Design review of a minibinder against a gluconate 2-dehydrogenase subunit 3 family protein

The target is a gluconate 2-dehydrogenase subunit 3 family protein from unclassified Flavobacteriaceae.

Target sequence: MKRRKAIQTITLGVGGFGLLNYCKSSPKAYHILEEKNQKLVALLTEAILPAKSEEFPTPESRMEFILNQIGGNMSEEDFEGYKQGLDTFQGLVERTFLKPYEALDYDIQNYTIQRALGHPGELGYFMRKNRQWSLRHFMTSERYMTEYLNYEFIPNRYLGCVSA

Starting binder: SFLKKVDKTFEELAKHAMRAAADPEIDPEMVMDEDFLAIMMASMVLDRLGVTDPEERERLKKELAKYFKKKHPKVIKRIQKIAREQKARQNQ

This is the structural model for those sequences.
């Protein structure tokens, strides 16, 4: 069953995985996300989909994966929209709640993410990219690959952690 | 006295919430839901009163949200009205 790899590739295709033209050898090395913004993105992507890295180890950490997507896979226009969406999100939270996102109670943090995911502008683009990258990173875990790709070919998968 | 401080703090934060709901760069839908607005106001009041214990915050937040909807319903409706007017302007 190779559809999952094809779906993953197709999901990345037009907007996300557009390295596209595989032949392009000049990455966007200067797409740089500032350290404070990396911390914010890490918090947002963990709230969206916890990596659970002890249960689902991955070749890259969440932020290593995301920074590689930014540096290797984004056009100038997409990166600018992502940054503007990030700035809009920070300003929205601080003006509304009088404190930064990381200081919010969890239920308020979750609500701000849900509002942003549905937003039509650059705020929504920012949050939907964070969700997309969270999913793609999680899907690189060995346990995910084993449980979803091999269950269809190997009937017995339930022994992961219960035999102890 | 505790509720007196709570009501004072709520009134101060209500002025901020009205300004935020009218801000053309804010998402007005964040403050249009009455139940969530009451929770947001309760959370900000607890911040100002210095309540940090997570278990105590969750309990008081729920109680204060109910209290604000009963004690200050006109203030909450006013904030929602400002947010709806701002959303209408943004959709023009």
């Amino acid at each position: 069953m190779k559809r999952r790899k094809a779906i993953q590739t197709i999901t990345l295709g037009v907007g996300g995985f557009g390295l596209l033209n595989y032949c392009k050898s000049s990455p966007k090395a200067y797409h740089i996300l500032e350290e404070k913004n990396q911390k914010l993105v890490a918090l947002l992507t963990e709230a969206i989909l916890p990596a659970k890295s002890e249960e689902f180890p991955t070749p890259e950490s969440r932020m290593e994966f995301i920074l590689n997507q930014i540096g290797g896979n984004m056009s100038e226009e997409d990166f600018e929209g992502y940054k503007q969406g990030l700035d809009t999100f920070q300003g929205l939270v601080e003006r509304t709640f009088l404190k930064p996102y990381e200081a919010l109670d969890y239920d308020i943090q979750n609500y701000t993410i849900q509002r942003a995911l549905g937003h039509p502008g650059e705020l929504g683009y920012f949050m939907r990219k964070n969700r997309q990258w969270s999913l793609r990173h999680f899907m690189t875990s060995e346990r995910y690959m084993t449980e979803y790709l091999n269950y269809e070919f190997i009937p017995n998968r339930y022994l992961g952690c219960v035999s102890a | 006295s505790f509720l007196k401080k709570v009501d004072k703090t709520f009134e101060e934060l209500a002025k901020h919430a009205m300004r935020a709901a009218a801000d053309p760069e804010i998402d007005p839908e964040m403050v249009m839901d009455e139940d969530f607005l009451a929770i947001m106001m309760a959370s900000m009041v607890l911040d100002r009163l210095g309540v940090t214990d997570p278990e105590e915050r969750e309990r008081l937040k729920k109680e204060l949200a109910k209290y604000f909807k009963k004690k200050h319903p006109k203030v909450i409706k006013r904030i929602q009205k400002i947010a709806r007017e701002q959303k209408a302007r943004q959709n023009q």

Every structure and every change in binding described here is computed, not measured.

Trial 1 alters the starting binder by M30I and D33N, which is predicted to tighten its grip. In helix 2, Ile30 keeps methionine's contacts with the target's Leu92 and Arg115 but gives up Phe97, Tyr111 and Thr112. Loop position 33 loses its charge and still only grazes the target's Tyr111. The binder's Phe36 and Met44 newly reach the target's Phe97 and Leu98, respectively, which may explain the gain. Both substitutions are carried forward, and this design becomes the reference.

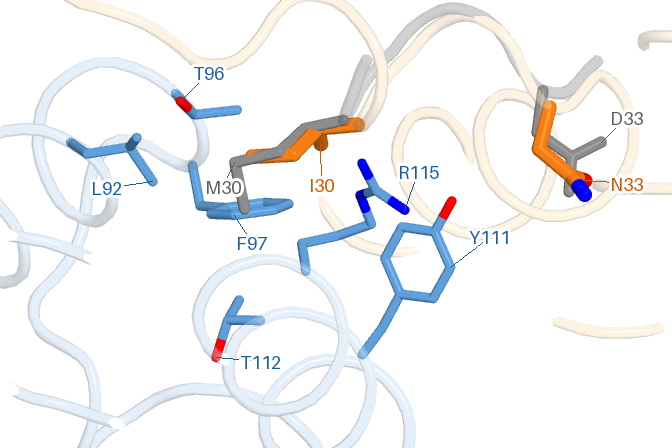
M30I and D33N near the target's Leu92, Tyr111 and Arg115, with old side chains gray, new ones orange and target residues blue. In every panel, a dashed line is a polar contact in that particular model; the text follows the consensus of the predictions, so the two can differ.

In trial 2, H16A with D47A severely compromises predicted affinity, and no reliable complex emerges. In the reference, His16 of helix 1 hydrogen-bonds to the target's backbone at Arg95 and Thr96 and rests against its Leu98, while Asp47 of helix 3 pairs with its Lys99. Alanine can make neither polar interaction. The reference stands.

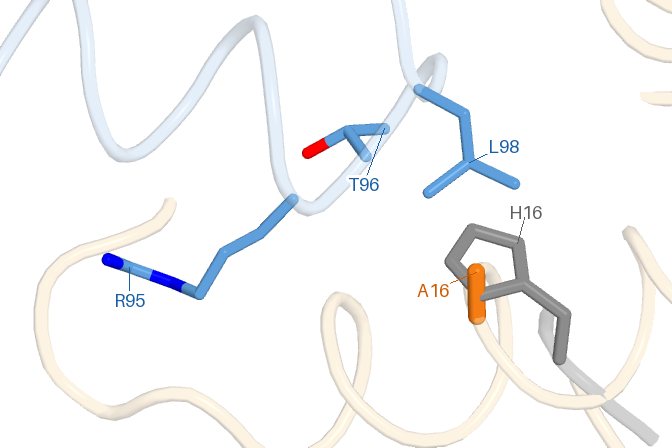
H16A beside the target's Arg95, Thr96 and Leu98.

Trial 3, D27E with R57N, appears highly detrimental to modelled binding and leaves the pose uncertain. The binder's loop residue Asp27 forms a salt bridge with the target's Arg115, and Arg57 in helix 4 forms one with its Asp105. Glutamate keeps the charge on a longer arm, whereas asparagine loses both charge and reach, making R57N the likelier cause. Neither is kept.

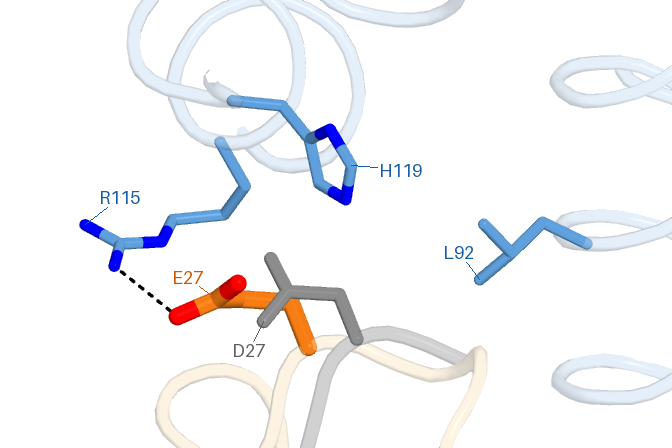
D27E with the target's Leu92, Arg115 and His119.

Grafting E29A and I30Y onto the reference in trial 4 leaves its predicted grip about the same. Ala29 still touches the target's Arg115 but cannot form glutamate's salt bridge. Tyr30 leaves the target's Leu92 and spreads over Thr96, Phe97, Tyr111 and Thr112. The effects may cancel, or both may be small. The reference stays.

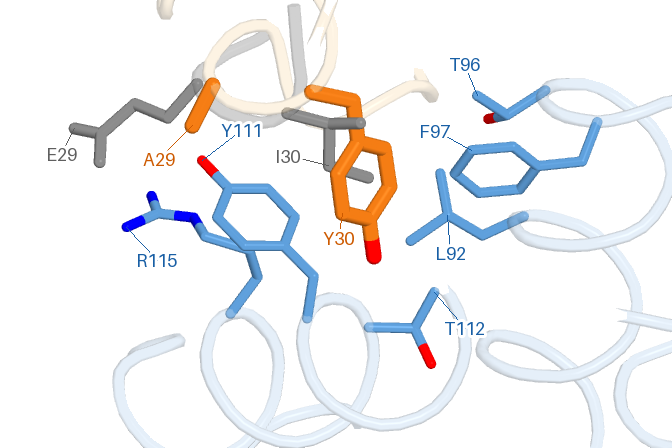
I30Y and E29A among the target's Phe97, Tyr111 and Arg115.

Trial 5 alters the binder by A17P and A20V, and its predicted grip loosens sharply, with no dependable pose. Neither alanine has a lasting target contact. Proline breaks helical hydrogen bonding and valine is a poor helix former, so the pair may distort helix 1 next to the binder's His16. Both are discarded.

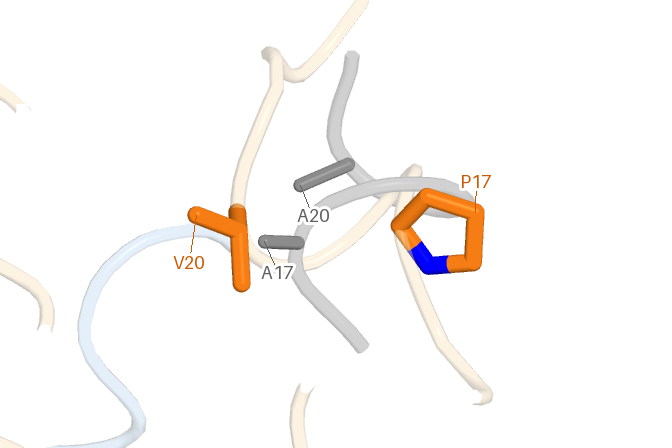
A20V and A17P laid onto the earlier design's pose, with no target residue near enough to draw.

In trial 6, I30V with D47N greatly compromises predicted affinity. The smaller Val30 trades the target's Leu92 and Arg115 for Phe97. Asn47 lies against the target's Lys99 without the charge for a salt bridge, and the binder's Glu29 also loses its bridge to the target's Arg115. Together with trial 2, this suggests that position 47 needs its charge. The reference is retained.

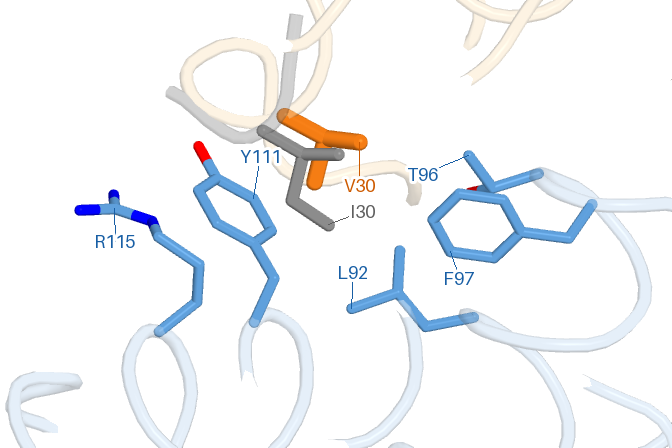
I30V near the target's Leu92, Phe97 and Arg115.

Trial 7, F36Y with R48H, appears detrimental to computed binding and is not adopted. Phe36 in helix 3 nestles among the target's Phe97, Ile108 and Tyr111, but Tyr36 keeps only Tyr111, perhaps because its hydroxyl suits this hydrophobic patch poorly. His48 loses arginine's faint contact with the target's Leu98.

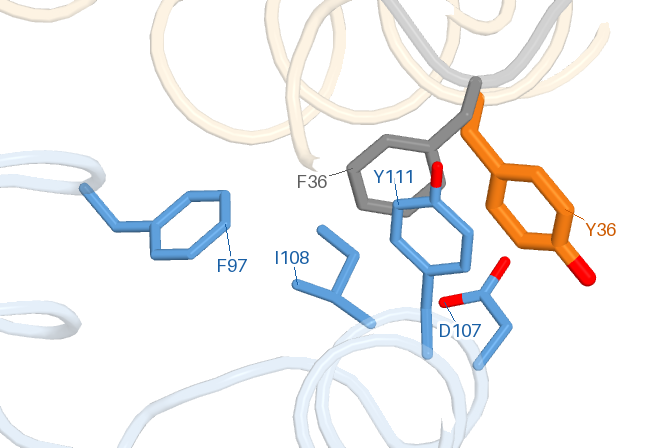
F36Y against the target's Phe97, Ile108 and Tyr111.

Grafting H16R and V31F onto the reference in trial 8 loosens its predicted grip. Arg16 still lies on the target's Leu98 but lacks histidine's hydrogen bonds to the target backbone. Phe31 reaches the target's Thr96, where valine had no stable contact, apparently without making up the loss. Both are dropped.

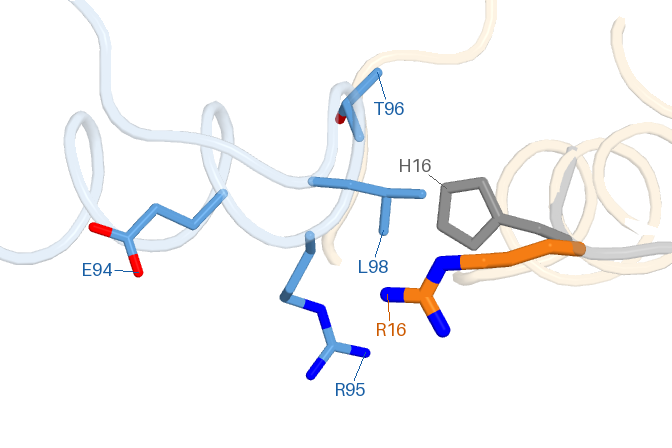
H16R beside the target's Arg95, Thr96 and Leu98.

Trial 9 alters the binder by L13S and H16F, and its grip is predicted to weaken. Ser13 loses leucine's light touch on the target's Leu98. Phe16 covers the target's Thr96 and Leu98, but its ring cannot donate a hydrogen bond. Histidine's backbone bonding thus seems to matter more than bulk. The reference stands.

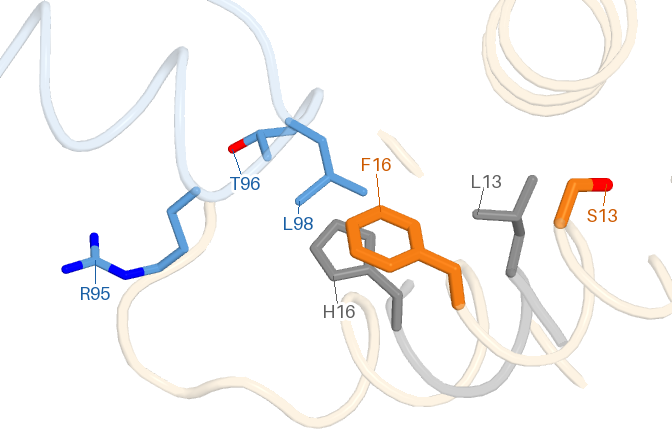
H16F and L13S near the target's Arg95, Thr96 and Leu98.

In trial 10, Y67R with K87E boosts predicted affinity. These positions, in helices 4 and 5, have no persistent target contact before or after, so direct contacts do not explain the result. Elsewhere, the binder's Asn33 now hydrogen-bonds to the target's Tyr111, Ile30 settles on that same ring, and His16 keeps its backbone bond to the target's Thr96 but loses the one to Arg95. Both substitutions enter the new reference.

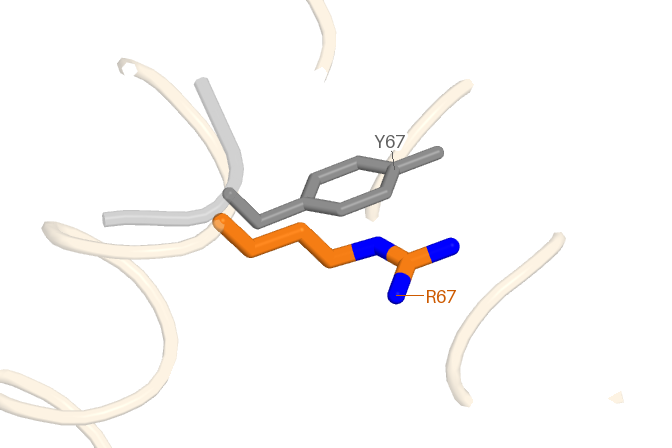
Y67R, with no target residue close enough to show.

Trial 11, I39L with R57G, appears highly detrimental to predicted binding. Ile39 in helix 3 sits against the target's Ile108, whereas Leu39 merely brushes Asp107. Gly57 removes the salt bridge to the target's Asp105 and may also destabilize helix 4. Neither is kept.

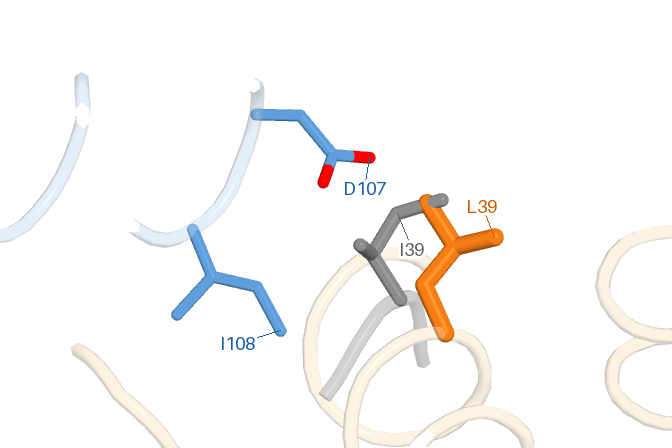
I39L beside the target's Asp107 and Ile108.

Grafting E29R and S43G onto the reference in trial 12 greatly loosens its modelled grip. Arg29 replaces an acidic neighbor of the target's Arg115 with a positive charge that should repel it. Gly43 removes serine's hydrogen bond from helix 3 to the target's Asp105, and the binder's Ile39 slips off the target's Ile108. The reference stays.

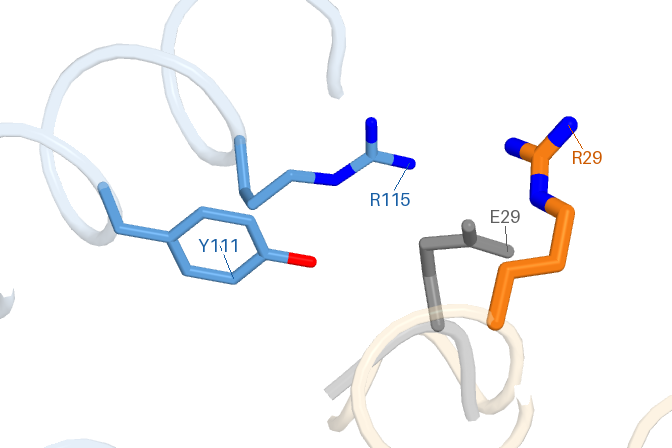
E29R near the target's Tyr111 and Arg115.

Trial 13 alters the binder by I30M and I39N, and its predicted grip becomes much looser. The restored Met30 adds the target's Phe97 and Arg115 to its contact with Tyr111. Polar Asn39, however, abandons the target's Ile108 and only skims Asp107. That lost hydrophobic contact is a plausible cause, and the pair is discarded.

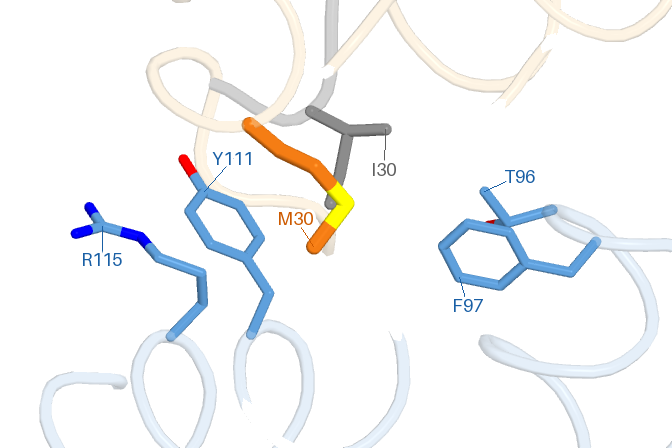
I30M among the target's Phe97, Tyr111 and Arg115.

In trial 14, E25H with R57H severely compromises computed affinity. The binder's loop residue Glu25 loses its salt bridge to the target's Arg95, and Arg57 loses its bridge to the target's Asp105. Histidine, mostly neutral, makes only glancing contact at either site. The reference is retained.

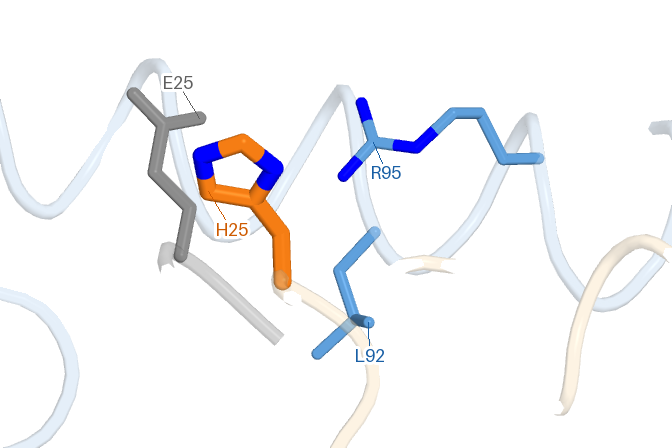
E25H beside the target's Leu92 and Arg95.

Trial 15, E29D with I39V, appears detrimental to modelled binding. Asp29 gains a salt bridge with the target's Arg115, but the shorter Val39 no longer reaches the target's Ile108. Leucine and asparagine lose the same contact, which suggests that isoleucine's shape matters here. Neither substitution is adopted.

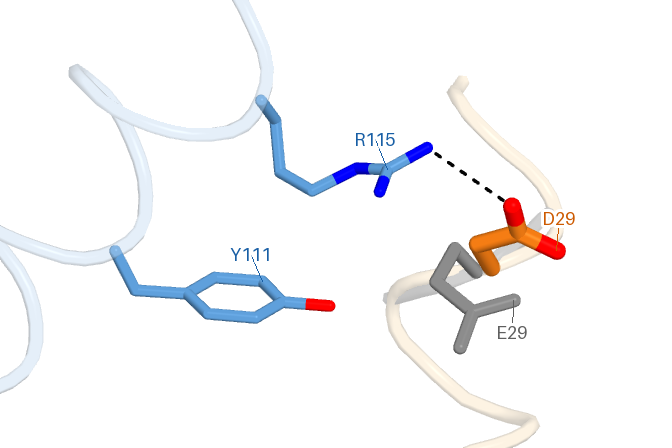
E29D with the target's Tyr111 and Arg115.

Grafting I26L and K61R onto the reference in trial 16 loosens its predicted grip. In helix 4, Arg61 preserves lysine's salt bridges to the target's Asp105 and Asp107. In the loop, Leu26 only grazes the target's Thr96, on which isoleucine rests, making it the likelier source of the loss. Both are dropped.

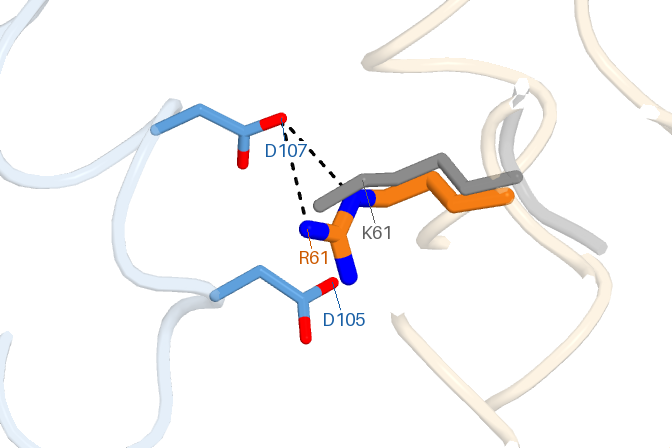
K61R facing the target's Asp105 and Asp107.

Trial 17 alters the binder by E11G and I30F, and its predicted grip stays about as it was. Position 11 in helix 1 has no regular target contact either way. Phe30 extends from the target's Tyr111 across Leu92, Thr96, Phe97, Thr112 and Arg115. As with tyrosine, broader coverage brings no net gain, though glycine could mask one by weakening its helix. The reference stands.

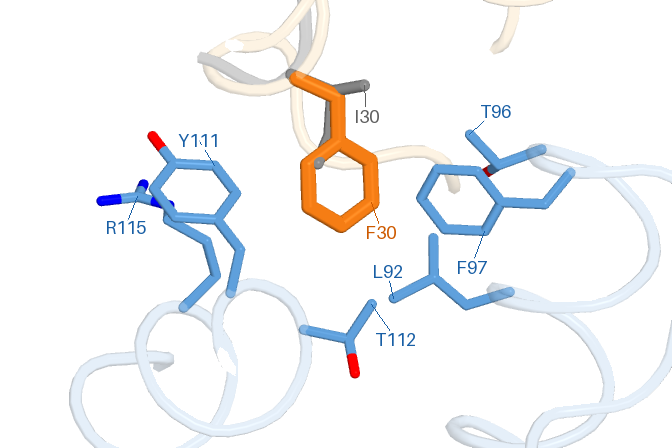
I30F across the target's Leu92, Phe97, Tyr111 and Arg115.

In trial 18, N33Y with S43H greatly compromises predicted affinity, and neither is kept. Tyr33 loses asparagine's hydrogen bond to the target's Tyr111. His43 still bonds to the target's Asp105 and now presses on Leu104 and Ile108, while the binder's Ile39 loses its hold on Ile108. The larger side chain may be crowding out its neighbor.

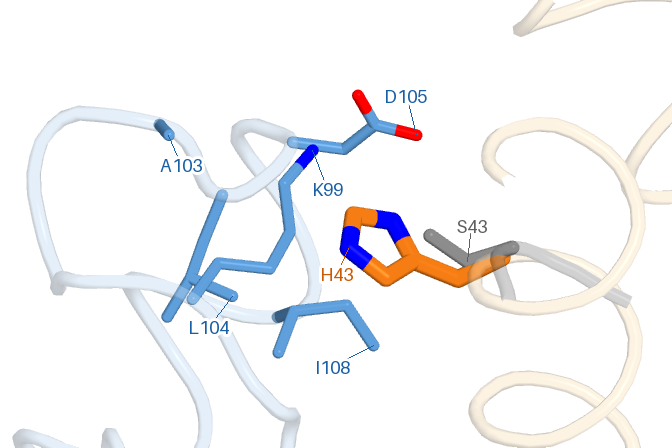
S43H among the target's Leu104, Asp105 and Ile108.

The best design is the reference from trial 10. It carries M30I, D33N, Y67R and K87E, has a confidently modelled interface, and is predicted to bind far better than the starting binder.

Final binder: SFLKKVDKTFEELAKHAMRAAADPEIDPEIVMNEDFLAIMMASMVLDRLGVTDPEERERLKKELAKRFKKKHPKVIKRIQKIAREQEARQNQ

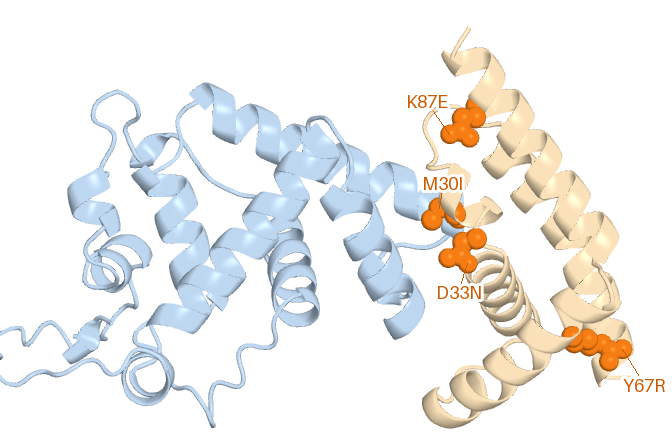
The whole final complex, with the target pale blue, the binder pale orange and side chains that differ from the start as orange spheres.

Because substitutions came in pairs, each positional preference is an inference. The predictions favor a hydrophobic center on the binder, with Phe36, Ile39, Met40 and Met44 covering the target's Phe97, Leu98, Ile108 and Tyr111, and Ile26 on its Thr96. Position 30 accepts isoleucine or an aromatic ring. Specific hydrogen bonds surround this center: the binder's His16 to the target's Thr96 backbone, Asn33 to its Tyr111, and a small Ser43 to its Asp105.

The predictions also favor complementary charges. The binder's acidic Asp23 and Glu25 meet the target's Arg95, Asp27 meets its Arg115, and Asp47 meets its Lys99. The binder's basic Arg57 pairs with the target's Asp105, and Lys61 with its Asp105 and Asp107. They argue against removing the charge at binder positions 47 or 57, replacing His16 or Ile39, placing a positive charge at position 29, or putting proline in helix 1.